Engineer: The target is a phage related protein from Bartonella bovis: MSNVIPWIRFYLDDWASGTGGMTPEQRGIYIMLLICMYDKKSPVKEDFKTLARVCNCTEKKLATVVDYLIKNDKLVQTNEGLWNLRVEEELKEAAFIQEQEENYGN

The starting design is an antibody Fv, numbered sequentially along each chain: VH: EVQLVESGGGLVQPGGSLRLSCATSGYTISTAYMHWMRQAPGKGLEWVAGIRVSPGRISYADSVKGRFTISVDKSKNTLYLQMNSLRAEDTAVYYCARRVIPSYGGNGNSFDVWGQGTLVTVSS VL: DIQMTQSPSSLSASVGDRVTITCRASQDINNYLNWYQQKPGKAPKLLIYYADKLESGVPSRFSGSGSGTDYTLTISSLQPEDFATYYCQQTDSSPLTFGAGTKVEIK

Predicted complex (target, then binder):
């Protein structure tokens, strides 16, 4: 709990434009996977049993949506699991802002 | 259609100054991540400087730090490179380029649009 | 700084040949590797991003592969319009760096 980021910056046009062709179910699974990645600050293992419970869907539905997300350039597969490069950029930016605040707070 | 058009190149003596412009159209520069690249005649590509307009982050290649200044005029939708204390090794074609960064819609971290380039020659 | 070592520096090939160009980074760049094509007097054109993703409008005969420090651009069947210089570029960390280029020439 003490190391969990309780909130993130959310860029509305980025999300709306990037997910504009997606169904509500695809968007719901996508955002829940992003939340897992933000919470862990690293790729999430492709444990579809666990991820399906997190996303409140069947494993079959999750596998179908994950395949869609990879094919449509919204997720990447890594040796450590599923990842999102926009999450990575935001985590880098958050770390940079924190460093600048610490330097000025001194 | 996104277009980038560089201007301001020319012949200048060592120690002189030039300001390059990159006019942008079909693209809102106020949220942009824009870079300058250069290519000496017959040589490869070199990164020069980058600016992320919001949240206002700037970076420079070591070879130009302290001599070059990258900036944006949001009202004119224009990127600039102020080049001071020019040296012979700064002779190159200068390109501006748009950096695509990852978004919730796509994984790009690349330079998908480039201008045509403007030649800077530093010679006595 | 991340050095990008590109090989070969040049090659000669015929239309229809399979061409392979390699790029090695001095450290892991986490697939943040792009490939560009440049023809004389023209700006570079993006072909491949994130090691293996094909840019929109680029012919499928171009493909990228690799991970970690070692990356490859492949042209499966060389066409007359593919004679150009090819550059790799890493965007993992600043300063952004390019390979020295590979000139693909007509045999």

How does it sit?

Analyst: Every structure and binding effect here is a computed prediction, not a measurement. The heavy-chain CDR-H3 loop sets Y104 among target D14, W15, Y30, L34, Y38 and R86. Heavy-chain R52 and R57 form salt bridges with target E93, while light-chain Y32 and Y50 rest on target L85. From here, residues without a chain label are the target's.

Engineer: Heavy-chain G105 hydrogen-bonds to K74 through its backbone; light-chain Y32 contacts L85 and hydrogen-bonds to E88. Could heavy-chain G105L with light-chain Y32L weaken the interaction?

Analyst: Yes, it likely weakens it greatly. No reliable pose emerges. Leucine may crowd the glycine's site, and cannot replace tyrosine's hydroxyl.

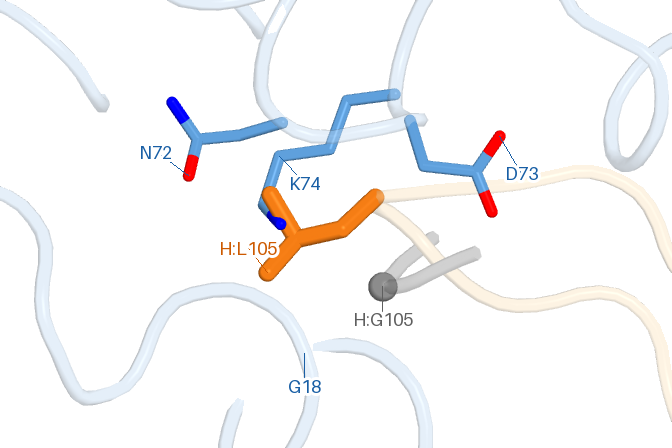
Heavy-chain G105L overlaid on the earlier pose near D73 and K74, with the old side chain gray, the new orange and target residues blue. Throughout, dashed lines are the polar contacts of just the one model drawn; some don't hold up in repeat predictions, and the text doesn't count them.

Engineer: Heavy-chain R52 pairs with E93, and heavy-chain P102 lies against L85 and R86. Is R52Y with P102R expected to enhance or reduce affinity?

Analyst: Expected to reduce it sharply. The placement becomes uncertain. Removing a salt bridge and putting positive charge beside R86 are both plausible causes.

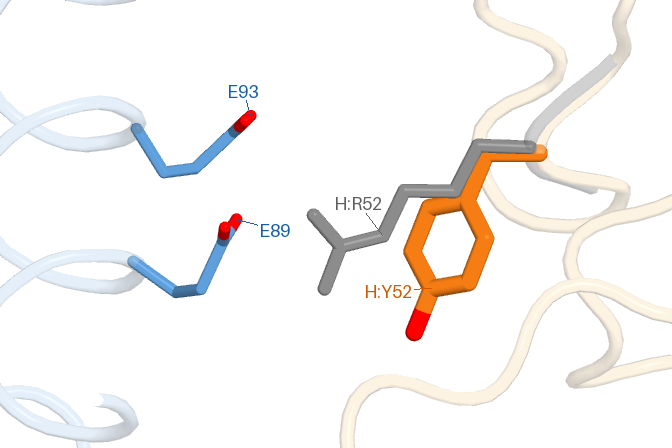
Heavy-chain R52Y overlaid on the earlier pose near E89 and E93.

Engineer: Light-chain K53 grazes D73, and light-chain D92 grazes K92. Should I expect K53R with D92L to leave binding intact, or change it?

Analyst: Change it, for the better, by prediction; this becomes the baseline. The arginine forms a salt bridge with D73 and hydrogen-bonds to L75's backbone, though heavy-chain N107 loosens its hold on D73. The leucine remains peripheral, so arginine's reach probably matters more.

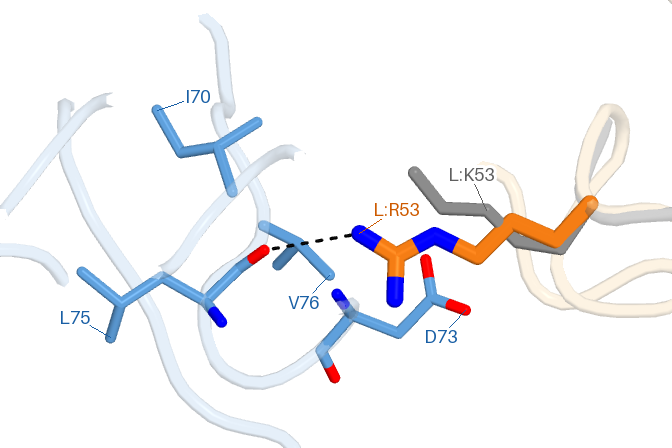
Light-chain K53R with I70, D73, L75 and V76.

Engineer: Heavy-chain P55 meets E93, F96 and I97; heavy-chain N107 now only brushes D73. Could P55V with N107S weaken binding?

Analyst: Yes, it likely does. Valine loses I97 and serine adds no contact. Proline's ring may fit this helix face better.

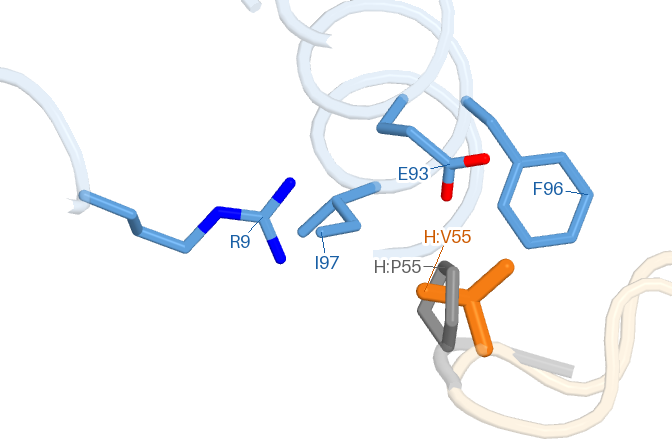
Heavy-chain P55V with E93, F96 and I97.

Engineer: Light-chain Y32 holds L85 and E88, and light-chain R53 holds D73 and L75. Is Y32H with R53Y expected to enhance or reduce affinity?

Analyst: Expected to reduce it greatly. This mutant has no dependable pose, perhaps because both contacts with acidic residues are disturbed together.

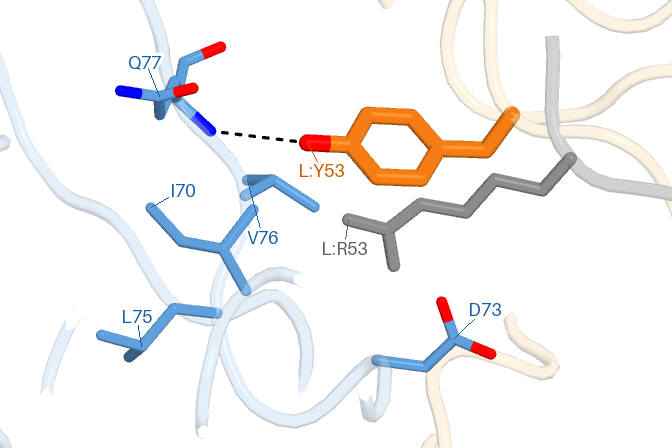
Light-chain R53Y with I70, D73 and L75.

Engineer: Take heavy-chain P55R, at the proline against E93, F96 and I97, with light-chain Y32F, at the tyrosine bonded to E88. Is binding intact or changed?

Analyst: Changed for the worse, in the prediction. Arginine hydrogen-bonds to Y11 but leaves F96 and I97 and approaches R9, which probably repels it. Phenylalanine keeps L85 but loses E88.

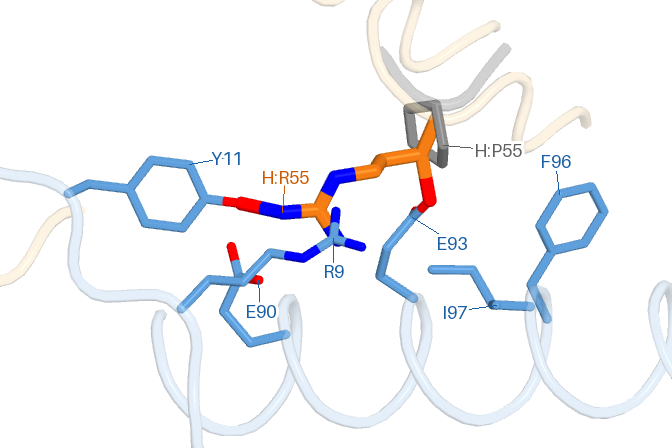
Heavy-chain P55R with R9, Y11 and E93.

Engineer: Heavy-chain Y104 fills the site around W15 and L34, hydrogen-bonding to Y38; heavy-chain G106 skims D73 and K74. Could Y104M with G106K weaken binding?

Analyst: Yes, likely by a lot. No convincing pose remains. Methionine lacks both ring and hydroxyl, though lysine's share is unresolved here.

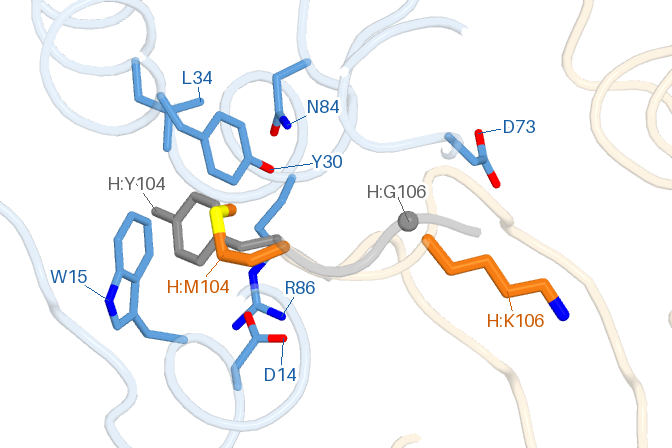
Heavy-chain Y104M and G106K with W15, L34 and D73.

Engineer: Heavy-chain S103 lightly touches D14 and R86, beside that same tyrosine. Is S103Q with Y104V expected to raise or lower affinity?

Analyst: Expected to lower it steeply. Again the pose is uncertain. Valine is probably too short to fill the site, and both mutants lacking this tyrosine fare alike.

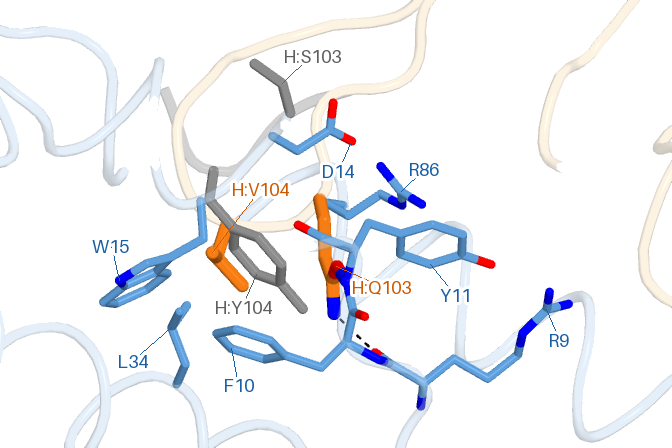
Heavy-chain Y104V and S103Q with D14, W15 and R86.

Engineer: Heavy-chain R57 pairs with E89 and E93 and leans on F96. Should I expect R57V, with S103G at that lightly touching heavy-chain serine, to change binding?

Analyst: Yes, predicted binding is much worse. Valine keeps F96 but loses both salt bridges, suggesting the charge matters. Glycine may also loosen the loop, since heavy-chain P102 and Y104 shed contacts.

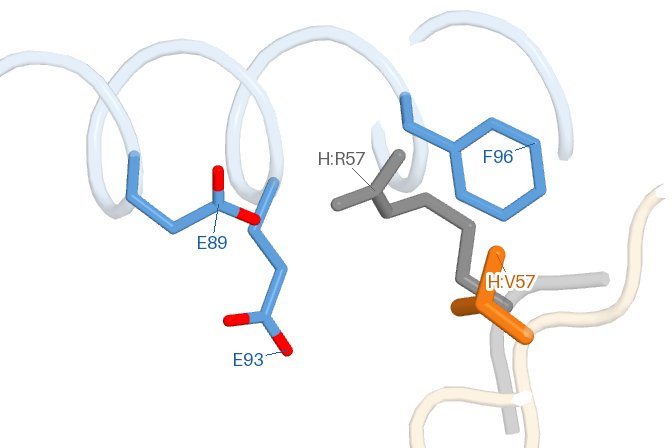
Heavy-chain R57V with E89, E93 and F96.

Engineer: Heavy-chain G105 bonds to K74, and light-chain Y32 spans L85 and E88. Could heavy-chain G105H with light-chain Y32R weaken binding?

Analyst: Yes, probably severely. Histidine keeps the backbone bond and presses on G18; arginine pairs with E88 but leaves L85. The new salt bridge apparently cannot offset lost packing or possible crowding.

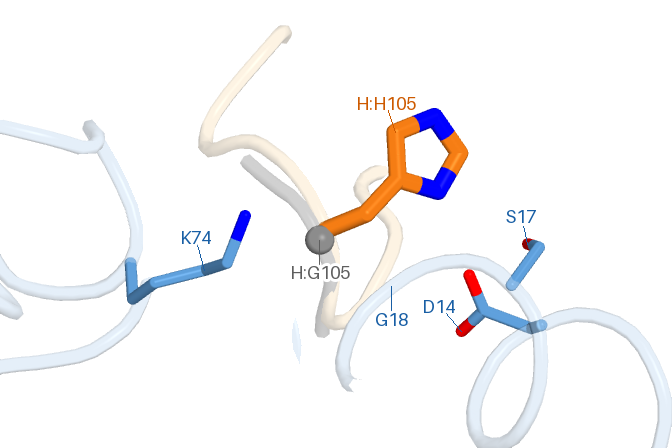
Heavy-chain G105H with G18 and K74.

Engineer: Light-chain L92 hardly reaches K92, while light-chain Y32 has its L85 and E88 contacts. Is Y32F with L92F expected to enhance or reduce affinity?

Analyst: Expected to reduce it. Light-chain F92 finds no lasting contact, and F32 retains only L85. Both Y32F mutants lose the E88 bond, which suggests the hydroxyl is useful.

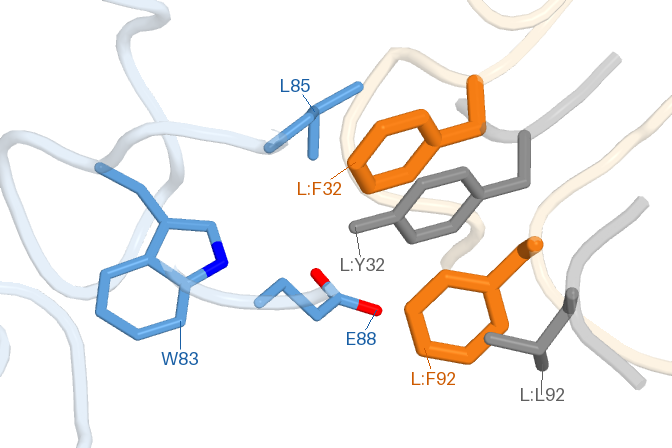
Light-chain Y32F and L92F with L85 and E88.

Engineer: Heavy-chain I58 has no regular contact, and heavy-chain G106 skims D73 and K74. Should I expect I58T with G106K to leave binding intact?

Analyst: Yes, predicted binding is about the same, and the baseline stays. Threonine remains out of contact and lysine only grazes D73. Lysine seems tolerated, pointing to Y104M as the earlier pairing's problem.

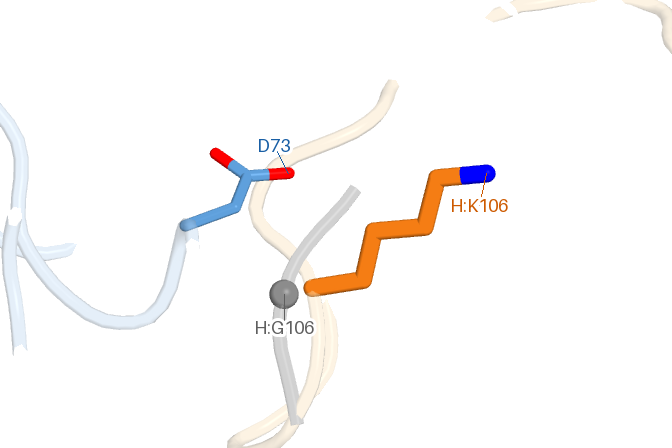
Heavy-chain G106K with D73.

Engineer: Heavy-chain G106 and N107 both sit loosely by D73. Could G106K with N107S weaken binding?

Analyst: Unlikely; it should strengthen it, and both mutations enter the baseline. Lysine still only grazes D73, but the serine hydrogen-bonds to its backbone and side chain and touches L85. Serine made no such contacts alongside P55V, so the pair may reshape the loop together.

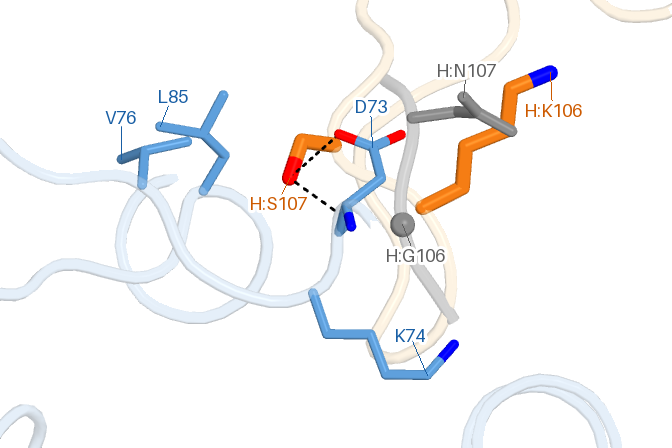
Heavy-chain N107S and G106K with D73 and L85.

Engineer: Heavy-chain R52 pairs with E93, and light-chain R53 with D73. Is heavy-chain R52L with light-chain R53I expected to enhance or reduce affinity?

Analyst: Expected to reduce it greatly. Both replacements still touch their partners, but without salt bridges, and heavy-chain R57 switches from E93 to E89. Hydrophobic contact seems a poor substitute for charge here.

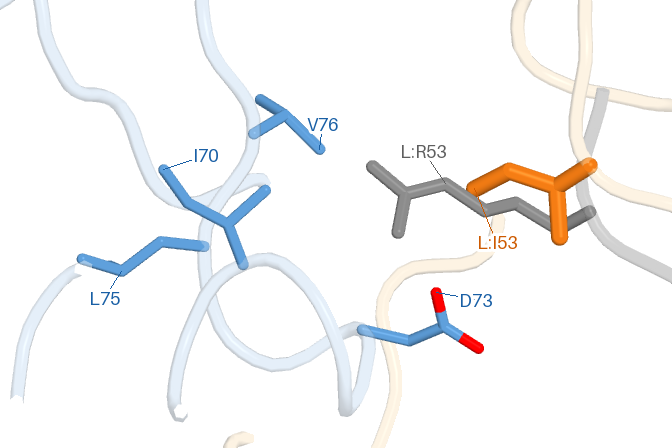
Light-chain R53I with D73 and L75.

Engineer: Heavy-chain Y33 brushes E89, and light-chain Y32 engages L85 and E88. Should I expect heavy-chain Y33N with light-chain Y32N to change binding?

Analyst: Yes, for the worse, as modelled. The heavy-chain asparagine loses contact and the light-chain one scarcely reaches E88. Polarity without the ring's length appears insufficient.

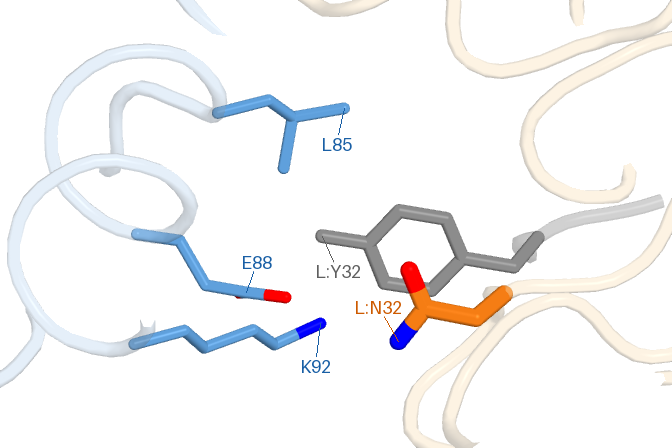
Light-chain Y32N with L85 and E88.

Engineer: Heavy-chain G56 makes no lasting contact, and heavy-chain G105 bonds to K74. Could G56A with G105S weaken binding?

Analyst: Yes, likely by a wide margin. Serine trades K74 for G18's backbone, and heavy-chain S107 loses a bond to D73. Even a small side chain may distort this loop, though alanine, still out of contact, could disturb its own.

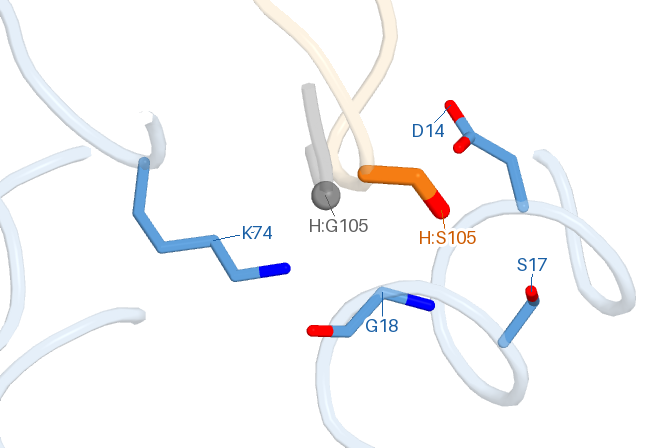
Heavy-chain G105S with G18 and K74.

Engineer: Light-chain D52 and T91 have no stable target contacts. Is D52S with T91N expected to enhance or reduce affinity?

Analyst: Expected to enhance it, so both join the baseline. Neither new residue engages the target, and the contacts don't explain the gain.

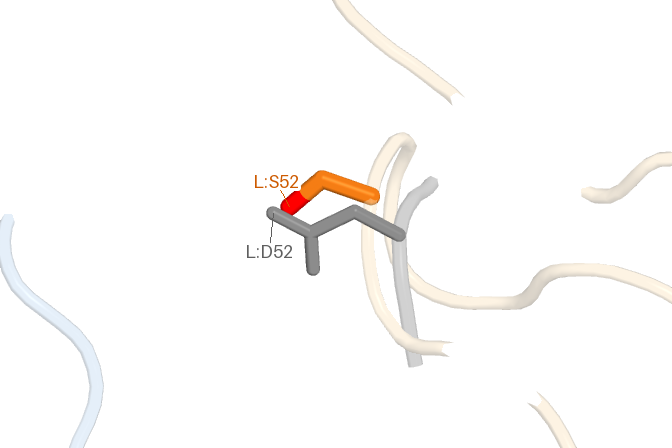
Light-chain D52S, with no target residue close enough to draw.

Engineer: Which design is best overall?

Analyst: That one, carrying heavy-chain G106K and N107S and light-chain D52S, K53R, T91N and D92L. Its modelled interface is confident, and its predicted binding is far better than the start's: VH: EVQLVESGGGLVQPGGSLRLSCATSGYTISTAYMHWMRQAPGKGLEWVAGIRVSPGRISYADSVKGRFTISVDKSKNTLYLQMNSLRAEDTAVYYCARRVIPSYGKSGNSFDVWGQGTLVTVSS VL: DIQMTQSPSSLSASVGDRVTITCRASQDINNYLNWYQQKPGKAPKLLIYYASRLESGVPSRFSGSGSGTDYTLTISSLQPEDFATYYCQQNLSSPLTFGAGTKVEIK

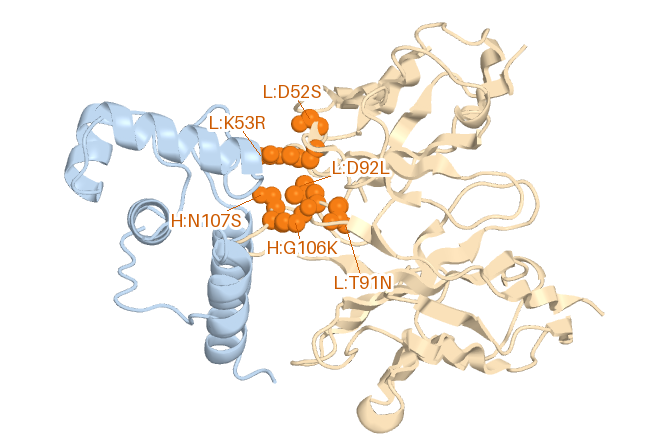
The final complex, target pale blue and binder pale orange, with changed side chains as orange spheres.

Engineer: What does this target want from a binder?

Analyst: The predictions favor tyrosine at heavy-chain 104, filling the W15 and L34 site and bonding to Y38, flanked by proline at 102 and glycine at 105. They favor arginines against the acids: heavy-chain 52 and 57 for E93, and light-chain 53 for D73. Around D73 they also favor heavy-chain S107 paired with K106, and light-chain Y49's hydrogen bond. L85 suits aromatic rings at light-chain 32 and 50, with the former's hydroxyl reaching E88.

They disfavor neutralizing those arginines, replacing heavy-chain Y104 or light-chain Y32, adding a side chain at heavy-chain 105, and trading heavy-chain P55 for valine or for positive charge near R9. Every mutant carries paired mutations, so these individual preferences remain inferences.